# Mutating a nanobody against the archaeal Cgi121-like subunit

The surface covered by this nanobody combined helical faces with neighboring loops, offering exposed backbone, hydrophobic patches and scattered charges. It belonged to the Cgi121-like subunit of the archaeal KEOPS complex. All structures here were modeled, so every effect on binding is a prediction, not a measurement.

Target sequence: MRLLFGRPIPGIVNAIKNLRSKGYLIQALDAAMVVSERHVFYAAEKAIAAFQEGRNVAKDLGIEILRYASGQRQIEKALSLGVSDAAERVALLIVDDLEDDEVRRITGMLIEPDDLGIRFDAERVRRFYDISDAEIEAAGEDRIPDLVLERVALVDAYR

Starting nanobody: EVQLLESGGGEVQPGGSLRLSCAASGFILRYYHMSWYRQAPGKQREWVSIIFLRGLTLYAESVKGRFTISRDNAKNTLYLQMSSLRAEDTAVYYCARLEPGSLNFGSVESAAYWGQGTLVTVKP

The predicted pose of the binder on its target:
């Protein structure tokens, strides 16, 4: 799996739909909500395992990835982690095992790649994942990625 | 015009092996996600394995490590290599074609086209 970041090219929502219709296994997330590479890769691994065990909640693998990444049991709130045409920066997940030149080709159809890496909006993340002041005091603000990963890990614990 | 023809089913002892084939006609197999499903007597049809058109493979937990899905694009044929067979694997096995944009592979509703099935019987 690969994770790439960049500013969306206009019409990205339709471009994603077109690539998916050609069988590319891709998901796009709002980069402001992605706290680490592990956040996205672990969510994808959990979604695939859910399908393999017949316990997936979403019927679509792409939506199941968002569900785990959001730490949510419900699909509706999880969809807000997806990409709209208003997104300022996109995290592009490529689930397919593609060669580097194919990755660059499809990435270039969707985003203007950057090398800024992980740059999340801490306030939006804390609000979305319900990370309390007490948790920040106990763990430290630099531990927000670990607290989010804990939410992702606990999705199946809620049933 | 789209046709899927399964073969290779039969009777086998527990712990034995079989290789199922699905010959596709009327379309080019490599442009689609291809799946195996099975239906045991008196049970609902269930997903077994998928090969995505770009080569990623996934397996139902009950068969993971024992079954291998593969394809030969030159022969336009899908395969399921089954090993360490158990009585619970007794079923009619179906080859199915999914649309490239479909990611709902665990549901029978995802399959647009089905083969006739081939019976696998694992003796008690």
């Amino acid at each position: 799996m690969r994770l790439l970041f960049g500013r969306p090219i206009p019409g990205i929502v339709n471009a994603i739909k077109n690539l998916r219709s050609k069988g590319y296994l891709i998901q796009a997330l709002d980069a402001a909500m992605v706290v680490s590479e592990r956040h996205v890769f672990y969510a994808a691994e959990k979604a695939i395992a859910a399908f393999q065990e017949g316990r997936n909640v979403a019927k679509d693998l792409g939506i199941e990835i968002l569900r785990y990444a959001s730490g949510q049991r419900q699909i509706e709130k999880a969809l807000s982690l997806g990409v709209s045409d208003a997104a300022e920066r996109v995290a592009l997940l490529i689930v397919d095992d593609l060669e580097d030149d194919e990755v660059r080709r499809i990435t270039g159809m969707l985003i203007e790649p950057d090398d800024l890496g992980i740059r999340f909006d801490a306030e939006r993340v804390r609000r979305f994942y319900d990370i309390s002041d007490a948790e920040i005091e106990a763990a430290g603000e630099d531990r927000i990625p670990d607290l989010v990963l804990e939410r992702v890990a606990l999705v199946d614990a809620y049933r | 015009e789209v046709q899927l023809l399964e073969s290779g089913g039969g009777e086998v002892q527990p712990g034995g092996s079989l290789r199922l084939s699905c010959a596709a006609s009327g379309f080019i197999l490599r442009y689609y996600h291809m799946s195996w499903y099975r239906q045991a007597p008196g049970k609902q049809r269930e997903w077994v394995s998928i090969i995505f058109l770009r080569g990623l493979t996934l397996y139902a937990e009950s068969v993971k490590g024992r079954f291998t899905i593969s394809r030969d694009n030159a022969k336009n044929t899908l395969y399921l290599q089954m090993s360490s067979l158990r009585a619970e694997d007794t079923a009619v096995y179906y080859c199915a074609r999914l649309e490239p944009g479909s990611l709902n592979f665990g549901s029978v509703e995802s399959a647009a086209y089905w083969g006739q099935g081939t019976l696998v019987t694992v003796k008690p």

Residues are numbered sequentially along each chain, not by an antibody scheme. At the start, the binder's CDR1 residue H33 and CDR2 residues F52, L53 and R54 gathered around the target loop G23 to L25. Binder W47, L58, Y59 and E61 met the helix bearing target Q52. In CDR3, binder L103, N104 and F105 covered target K59 to L61 and F51. Each round mutated the best design so far and was judged against it.

Round 1. The CDR2 pair R54W/L56Y made a far poorer predicted binder. Binder R54 had hydrogen-bonded to the backbone of target K22 and G23 and rested against target Y24 and D96, while L56 had grazed target L25 and V95. The variant could not be placed reliably. Lost hydrogen bonds or two bulky rings might have been responsible.

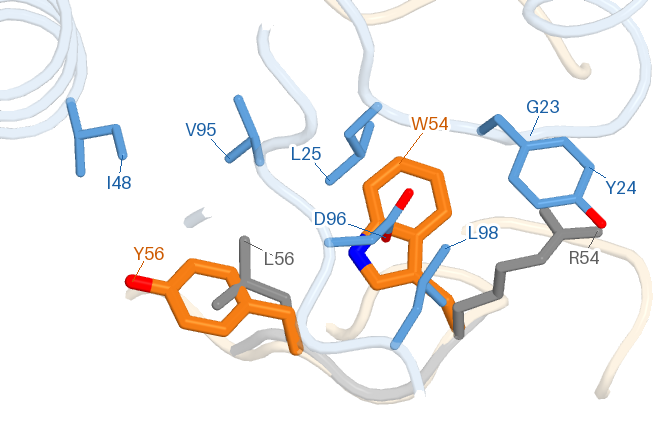
R54W/L56Y laid onto the earlier pose near target G23, Y24, L25 and V95, with old side chains gray, new ones orange and target residues blue. Throughout, dashed lines are the polar contacts of just the one model drawn; the discussion ignores those that don't recur across predictions.

Round 2. With Y59N/F105M, predicted affinity was much lower. The backbone of Y59 in CDR2 had hydrogen-bonded to target Q52, and F105 in CDR3 had lain against target F51. No dependable complex emerged. Asparagine retains the backbone groups, so the loss of aromatic side chains was a plausible cause, though neither mutation was tested alone.

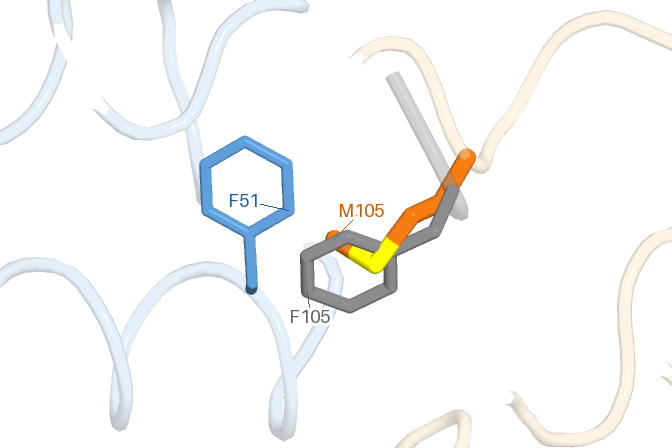
F105M beside target F51.

Round 3. H33S, in CDR1, was expected to reduce affinity sharply. Histidine had sat against target G23, and with serine the binding position became uncertain. Because glycine has no side chain to offer, the binder may have needed histidine's reach to meet it.

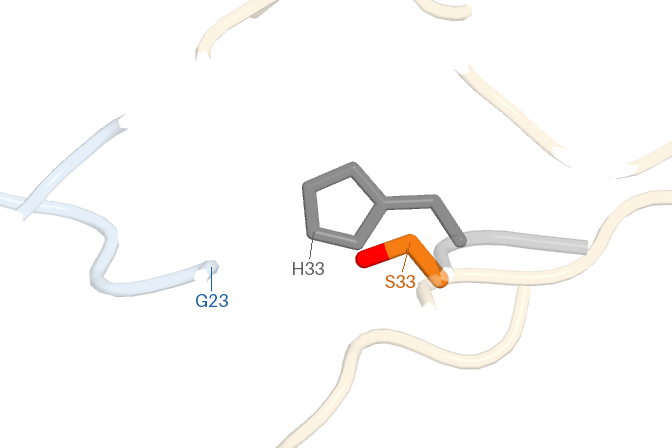
H33S beside target G23.

Round 4. L53Q/A111V gave a better predicted binder, and both mutations were carried forward. In CDR2, Q53 kept leucine's contact with target G23 and added a hydrogen bond to the backbone of target K22. CDR3 position 111 made no lasting contact before or after. Binder L103 traded packing against target L61 for target R20, R54 lost its bond to target G23, and P100 left target K22. An amide suits exposed backbone, but the paired change left its contribution unproven.

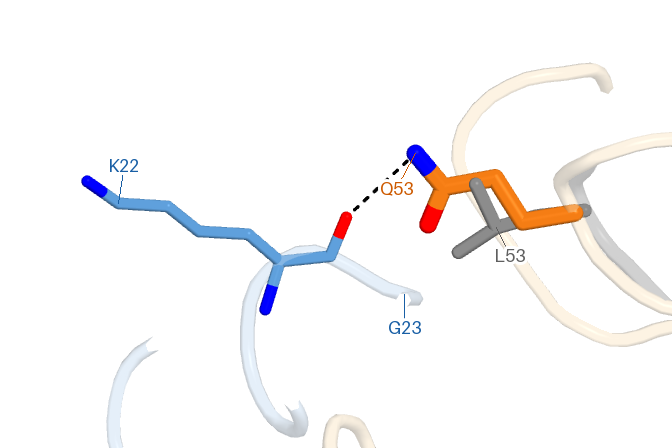
L53Q with target K22 and G23.

Round 5. G106V, in CDR3, was predicted to weaken binding. Glycine had only brushed target F51, whereas valine pressed against it. Binder L56 gained contact with target L25, and L103 shifted from target R20 back to L61. The added hydrophobic contact apparently did not repay the cost of accommodating valine in this loop.

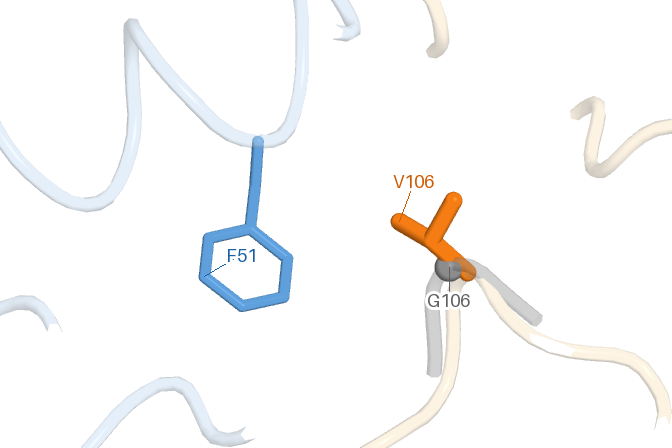
G106V next to target F51.

Round 6. The CDR2 mutation L56I was far inferior by the score. Isoleucine settled against target V95, which leucine had merely skimmed. Binder R54 gained a hydrogen bond to target Y24 but lost a salt bridge to target E102, and L58 came away from target Q52. Binder L103 moved from target R20 to L61, and E109 paired with target K59. The losses may have outweighed the gains.

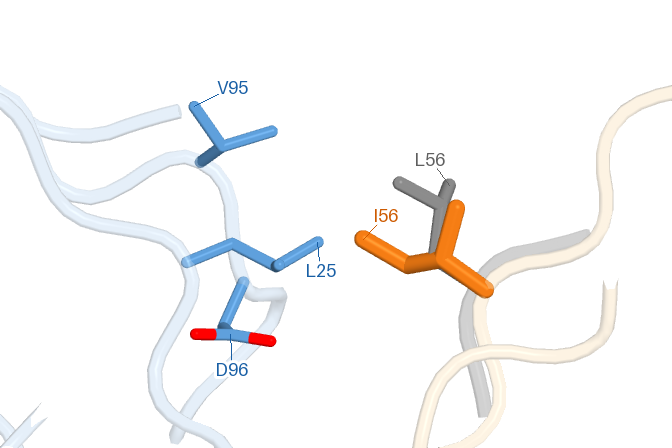
L56I among target L25, V95 and D96.

Round 7. S110G left predicted affinity about the same and was not kept. Neither residue at this CDR3 position engaged the target steadily. Elsewhere, binder E109 formed a salt bridge with target K59, L103 exchanged target R20 for L61, and L58 lost target Q52, shifts that may have cancelled out.

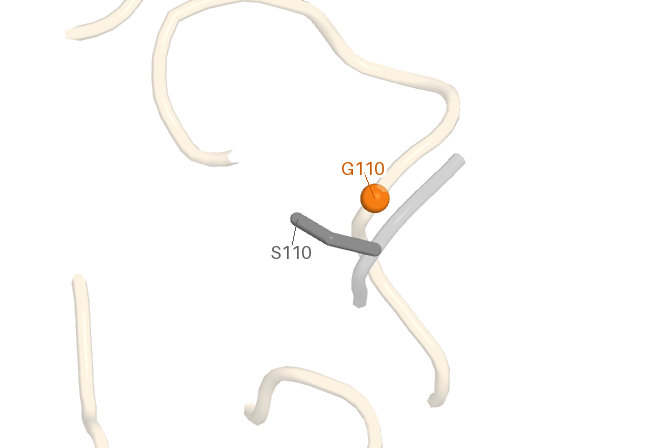
S110G, with no target residue near enough to draw.

Round 8. L56I/E99I produced a much poorer predicted binder. Binder L56 had lightly touched target L25 and V95, while E99 in CDR3 had no persistent partner. The variant found no convincing placement. The result agreed with that of L56I alone, leaving the effect of E99I unknown.

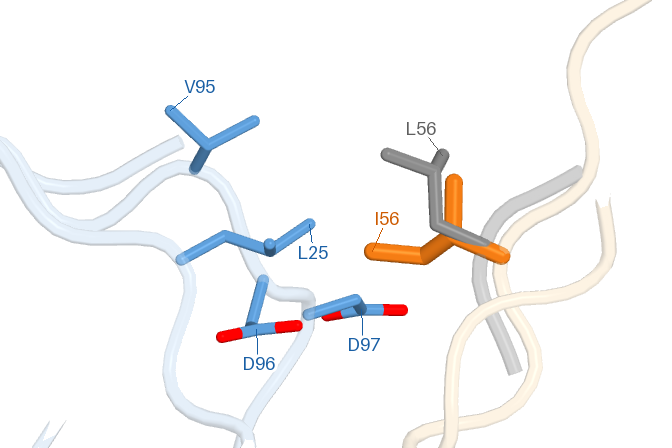
L56I laid onto the earlier pose, near target L25, V95, D96 and D97.

Round 9. For L29I/L56I, predicted affinity was far lower. L29 in CDR1 had made no steady target contact, and binder L56 only a marginal one. The modeled complex was too uncertain to show new contacts. L56I had been costly alone in this design, so L29I could not be judged separately.

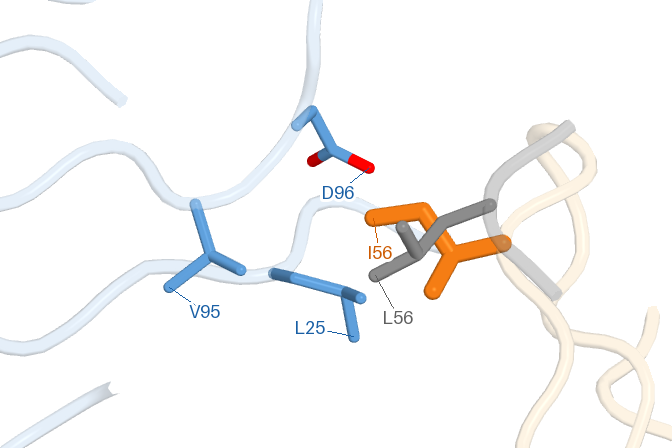
L56I with target L25, V95 and D96.

Round 10. G106T was expected to enhance affinity, and it joined the best design so far. Threonine packed against target F51, which glycine had scarcely reached. Binder R54 gained contact with target L98, L103 added target L61 while keeping R20, and E109 formed a salt bridge with target K59. The similarly shaped valine had also reached target F51, so threonine's hydroxyl perhaps suited a partly exposed site or a favorable CDR3 conformation.

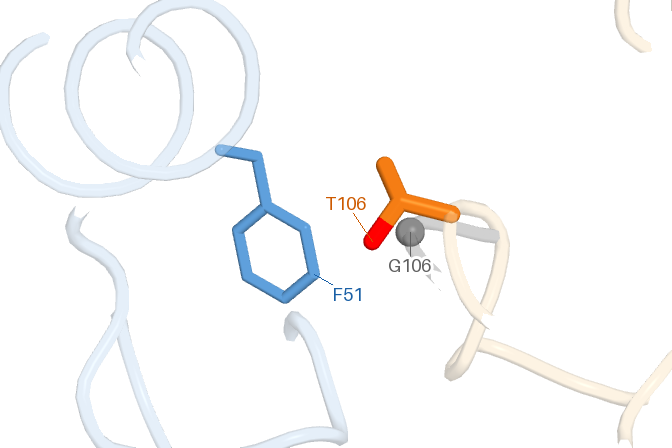
G106T next to target F51.

Round 11. H33E/N104K was inferior by the score. In CDR1, E33 kept only a trace of histidine's contact with target G23. In CDR3, K104 retained asparagine's contact with target K59 and extended to D60. Looser packing at the glycine, or one lysine placed beside another, could have offset the extra contact.

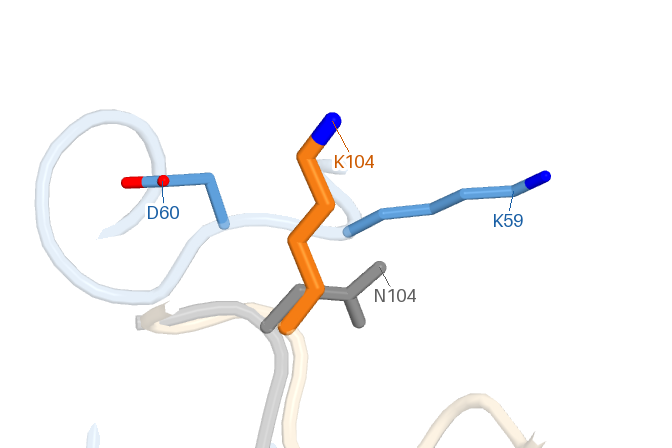
N104K with target K59 and D60.

Round 12. H33T/L58V lowered predicted affinity. Binder T33 no longer held contact with target G23, whereas V58 in CDR2 still met target I48 and Q52 as leucine had. The salt bridge from binder E109 to target K59 also disappeared. This fitted a preference for histidine at position 33, although the smaller valine may have contributed.

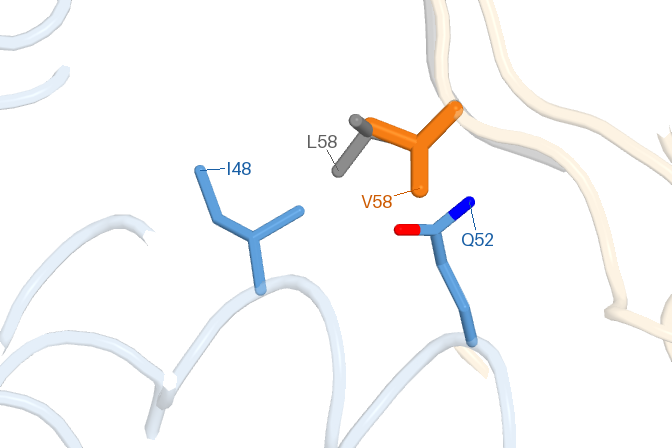
L58V with target I48 and Q52.

Round 13. L56R made a poorer predicted binder. Where leucine had hardly touched target L25 and V95, arginine lay against V95 and hydrogen-bonded to its backbone. These added contacts did not explain the result, though bringing a charge close to hydrophobic residues can be costly.

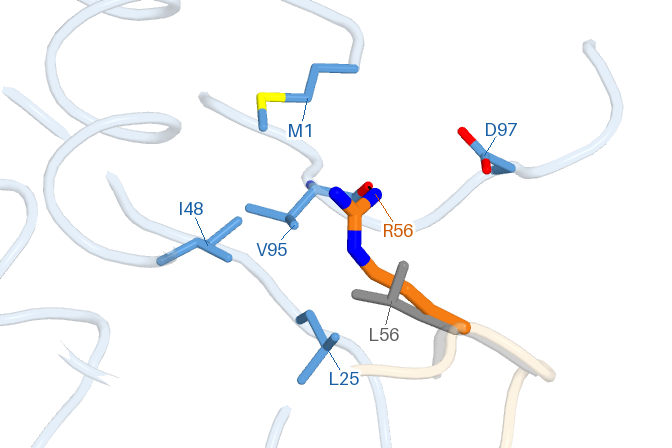
L56R among target M1, L25, I48, V95 and D97.

Round 14. The CDR3 pair N104D/T106L was predicted to weaken binding greatly. D104 still met target K59, and L106 still met target F51. Binder R54 regained its bond to target G23 but left L98, L103 lost target R20, and E109 lost its salt bridge to target K59. Aspartate may have competed for that lysine, or the larger leucine may have displaced the loop.

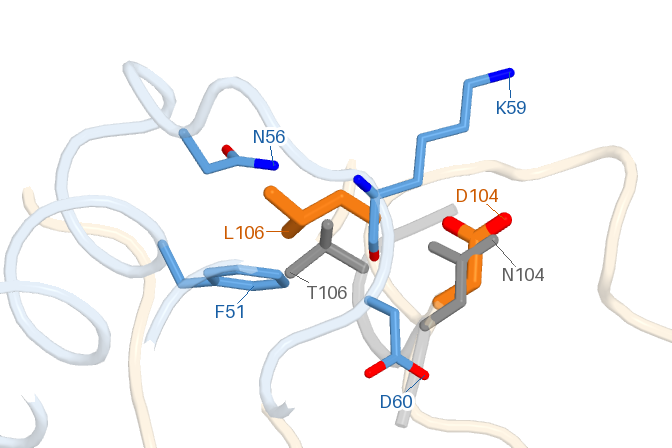
N104D/T106L with target F51, N56, K59 and D60.

Round 15. R54V/Y59N, both in CDR2, was expected to reduce affinity severely. Binder R54 had bonded to the backbone of target K22, packed against Y24, D96 and L98, and paired with E102. Binder Y59 had made its backbone bond to target Q52. No trustworthy arrangement was found. Valine lacks arginine's length and charge, but Y59N prevented assigning the loss to that alone.

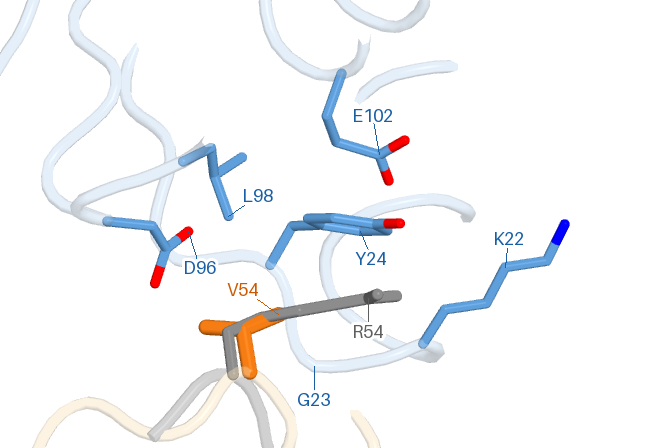
R54V with target K22, G23, Y24, D96, L98 and E102.

Round 16. With L58Q/L103W, the nanobody was a far poorer predicted binder. In CDR2, Q58 stayed against target I48 and replaced packing with a hydrogen bond at target Q52. In CDR3, W103 kept all of leucine's contacts and added target L25, I26 and G62. Binder E109 lost its salt bridge to target K59. The wider footprint may have reflected crowding more than a good fit.

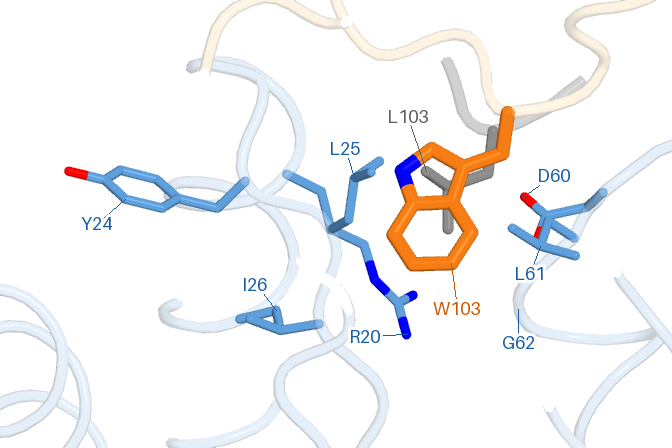
L103W among target R20, L25, I26, D60, L61 and G62.

Round 17. I28T/L56I brought no appreciable change in predicted affinity and was not retained. CDR1 position 28 had no stable contact either way. Binder I56 turned leucine's glancing touch into packing against target V95 and D96, while R54 regained its bond to target G23 and left L98. The contacts did not explain why L56I was tolerated here, although both T106 and T28 distinguished this binder from earlier ones carrying it.

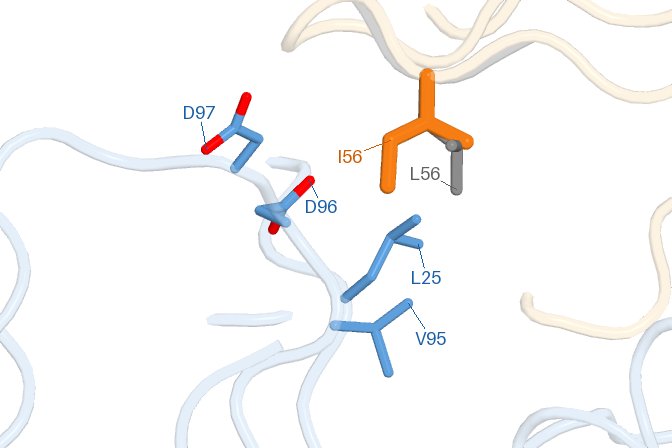
L56I near target L25, V95, D96 and D97.

Round 18. Y31D/E99Q was about equal by the score, so the best design so far stood. Neither position 31 in CDR1 nor position 99 in CDR3 held a target contact before or after, which probably explained why changing their charges mattered little.

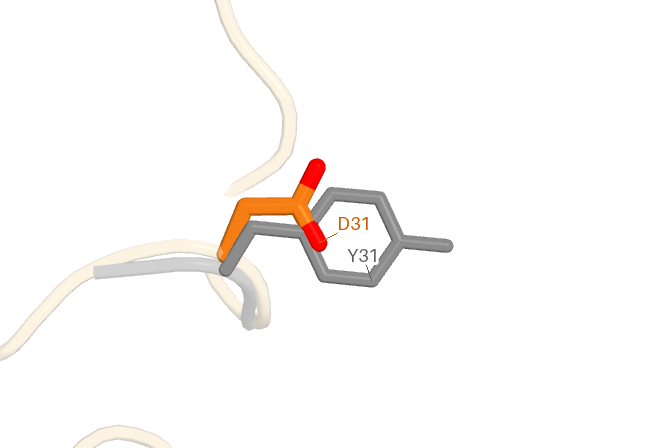
Y31D, with no target residue close enough to show.

The best design overall came from round 10 and carried L53Q/G106T/A111V. It was a far better predicted binder than the starting nanobody, and its interface was modeled with confidence.

Final nanobody: EVQLLESGGGEVQPGGSLRLSCAASGFILRYYHMSWYRQAPGKQREWVSIIFQRGLTLYAESVKGRFTISRDNAKNTLYLQMSSLRAEDTAVYYCARLEPGSLNFTSVESVAYWGQGTLVTVKP

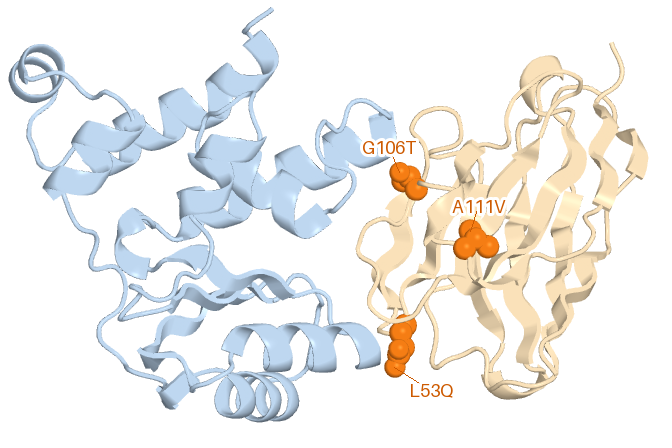
The whole final complex, with the target pale blue, the binder pale orange and the side chains of L53Q/G106T/A111V as orange spheres.

Around target K22 and G23, the predictions favored long polar side chains able to bond to backbone: glutamine at binder position 53 and arginine at 54, which also reached target E102. Histidine at binder 33 covered target G23, and every variant replacing it fared worse. Binder F52 covered target L25, while the helix bearing target Q52 was met by the hydrophobic binder residues W47 and L58 and the backbone of Y59 and E61.

In CDR3, the favored design had leucine at 103, bonded through its backbone to target L61, and a neutral asparagine at 104 and acidic E109 beside target K59. Against target F51 it placed the aromatic F105 and a small polar threonine at 106, the only mutation shown to raise predicted affinity alone.

The predictions argued against valine at binder 106 and against replacing L56, which was at best neutral. They also disfavored replacing R54 or Y59 and enlarging L103, though those changes were tested only in pairs. Extra contacts alone were a poor guide, since several variants gained them while predicted affinity fell.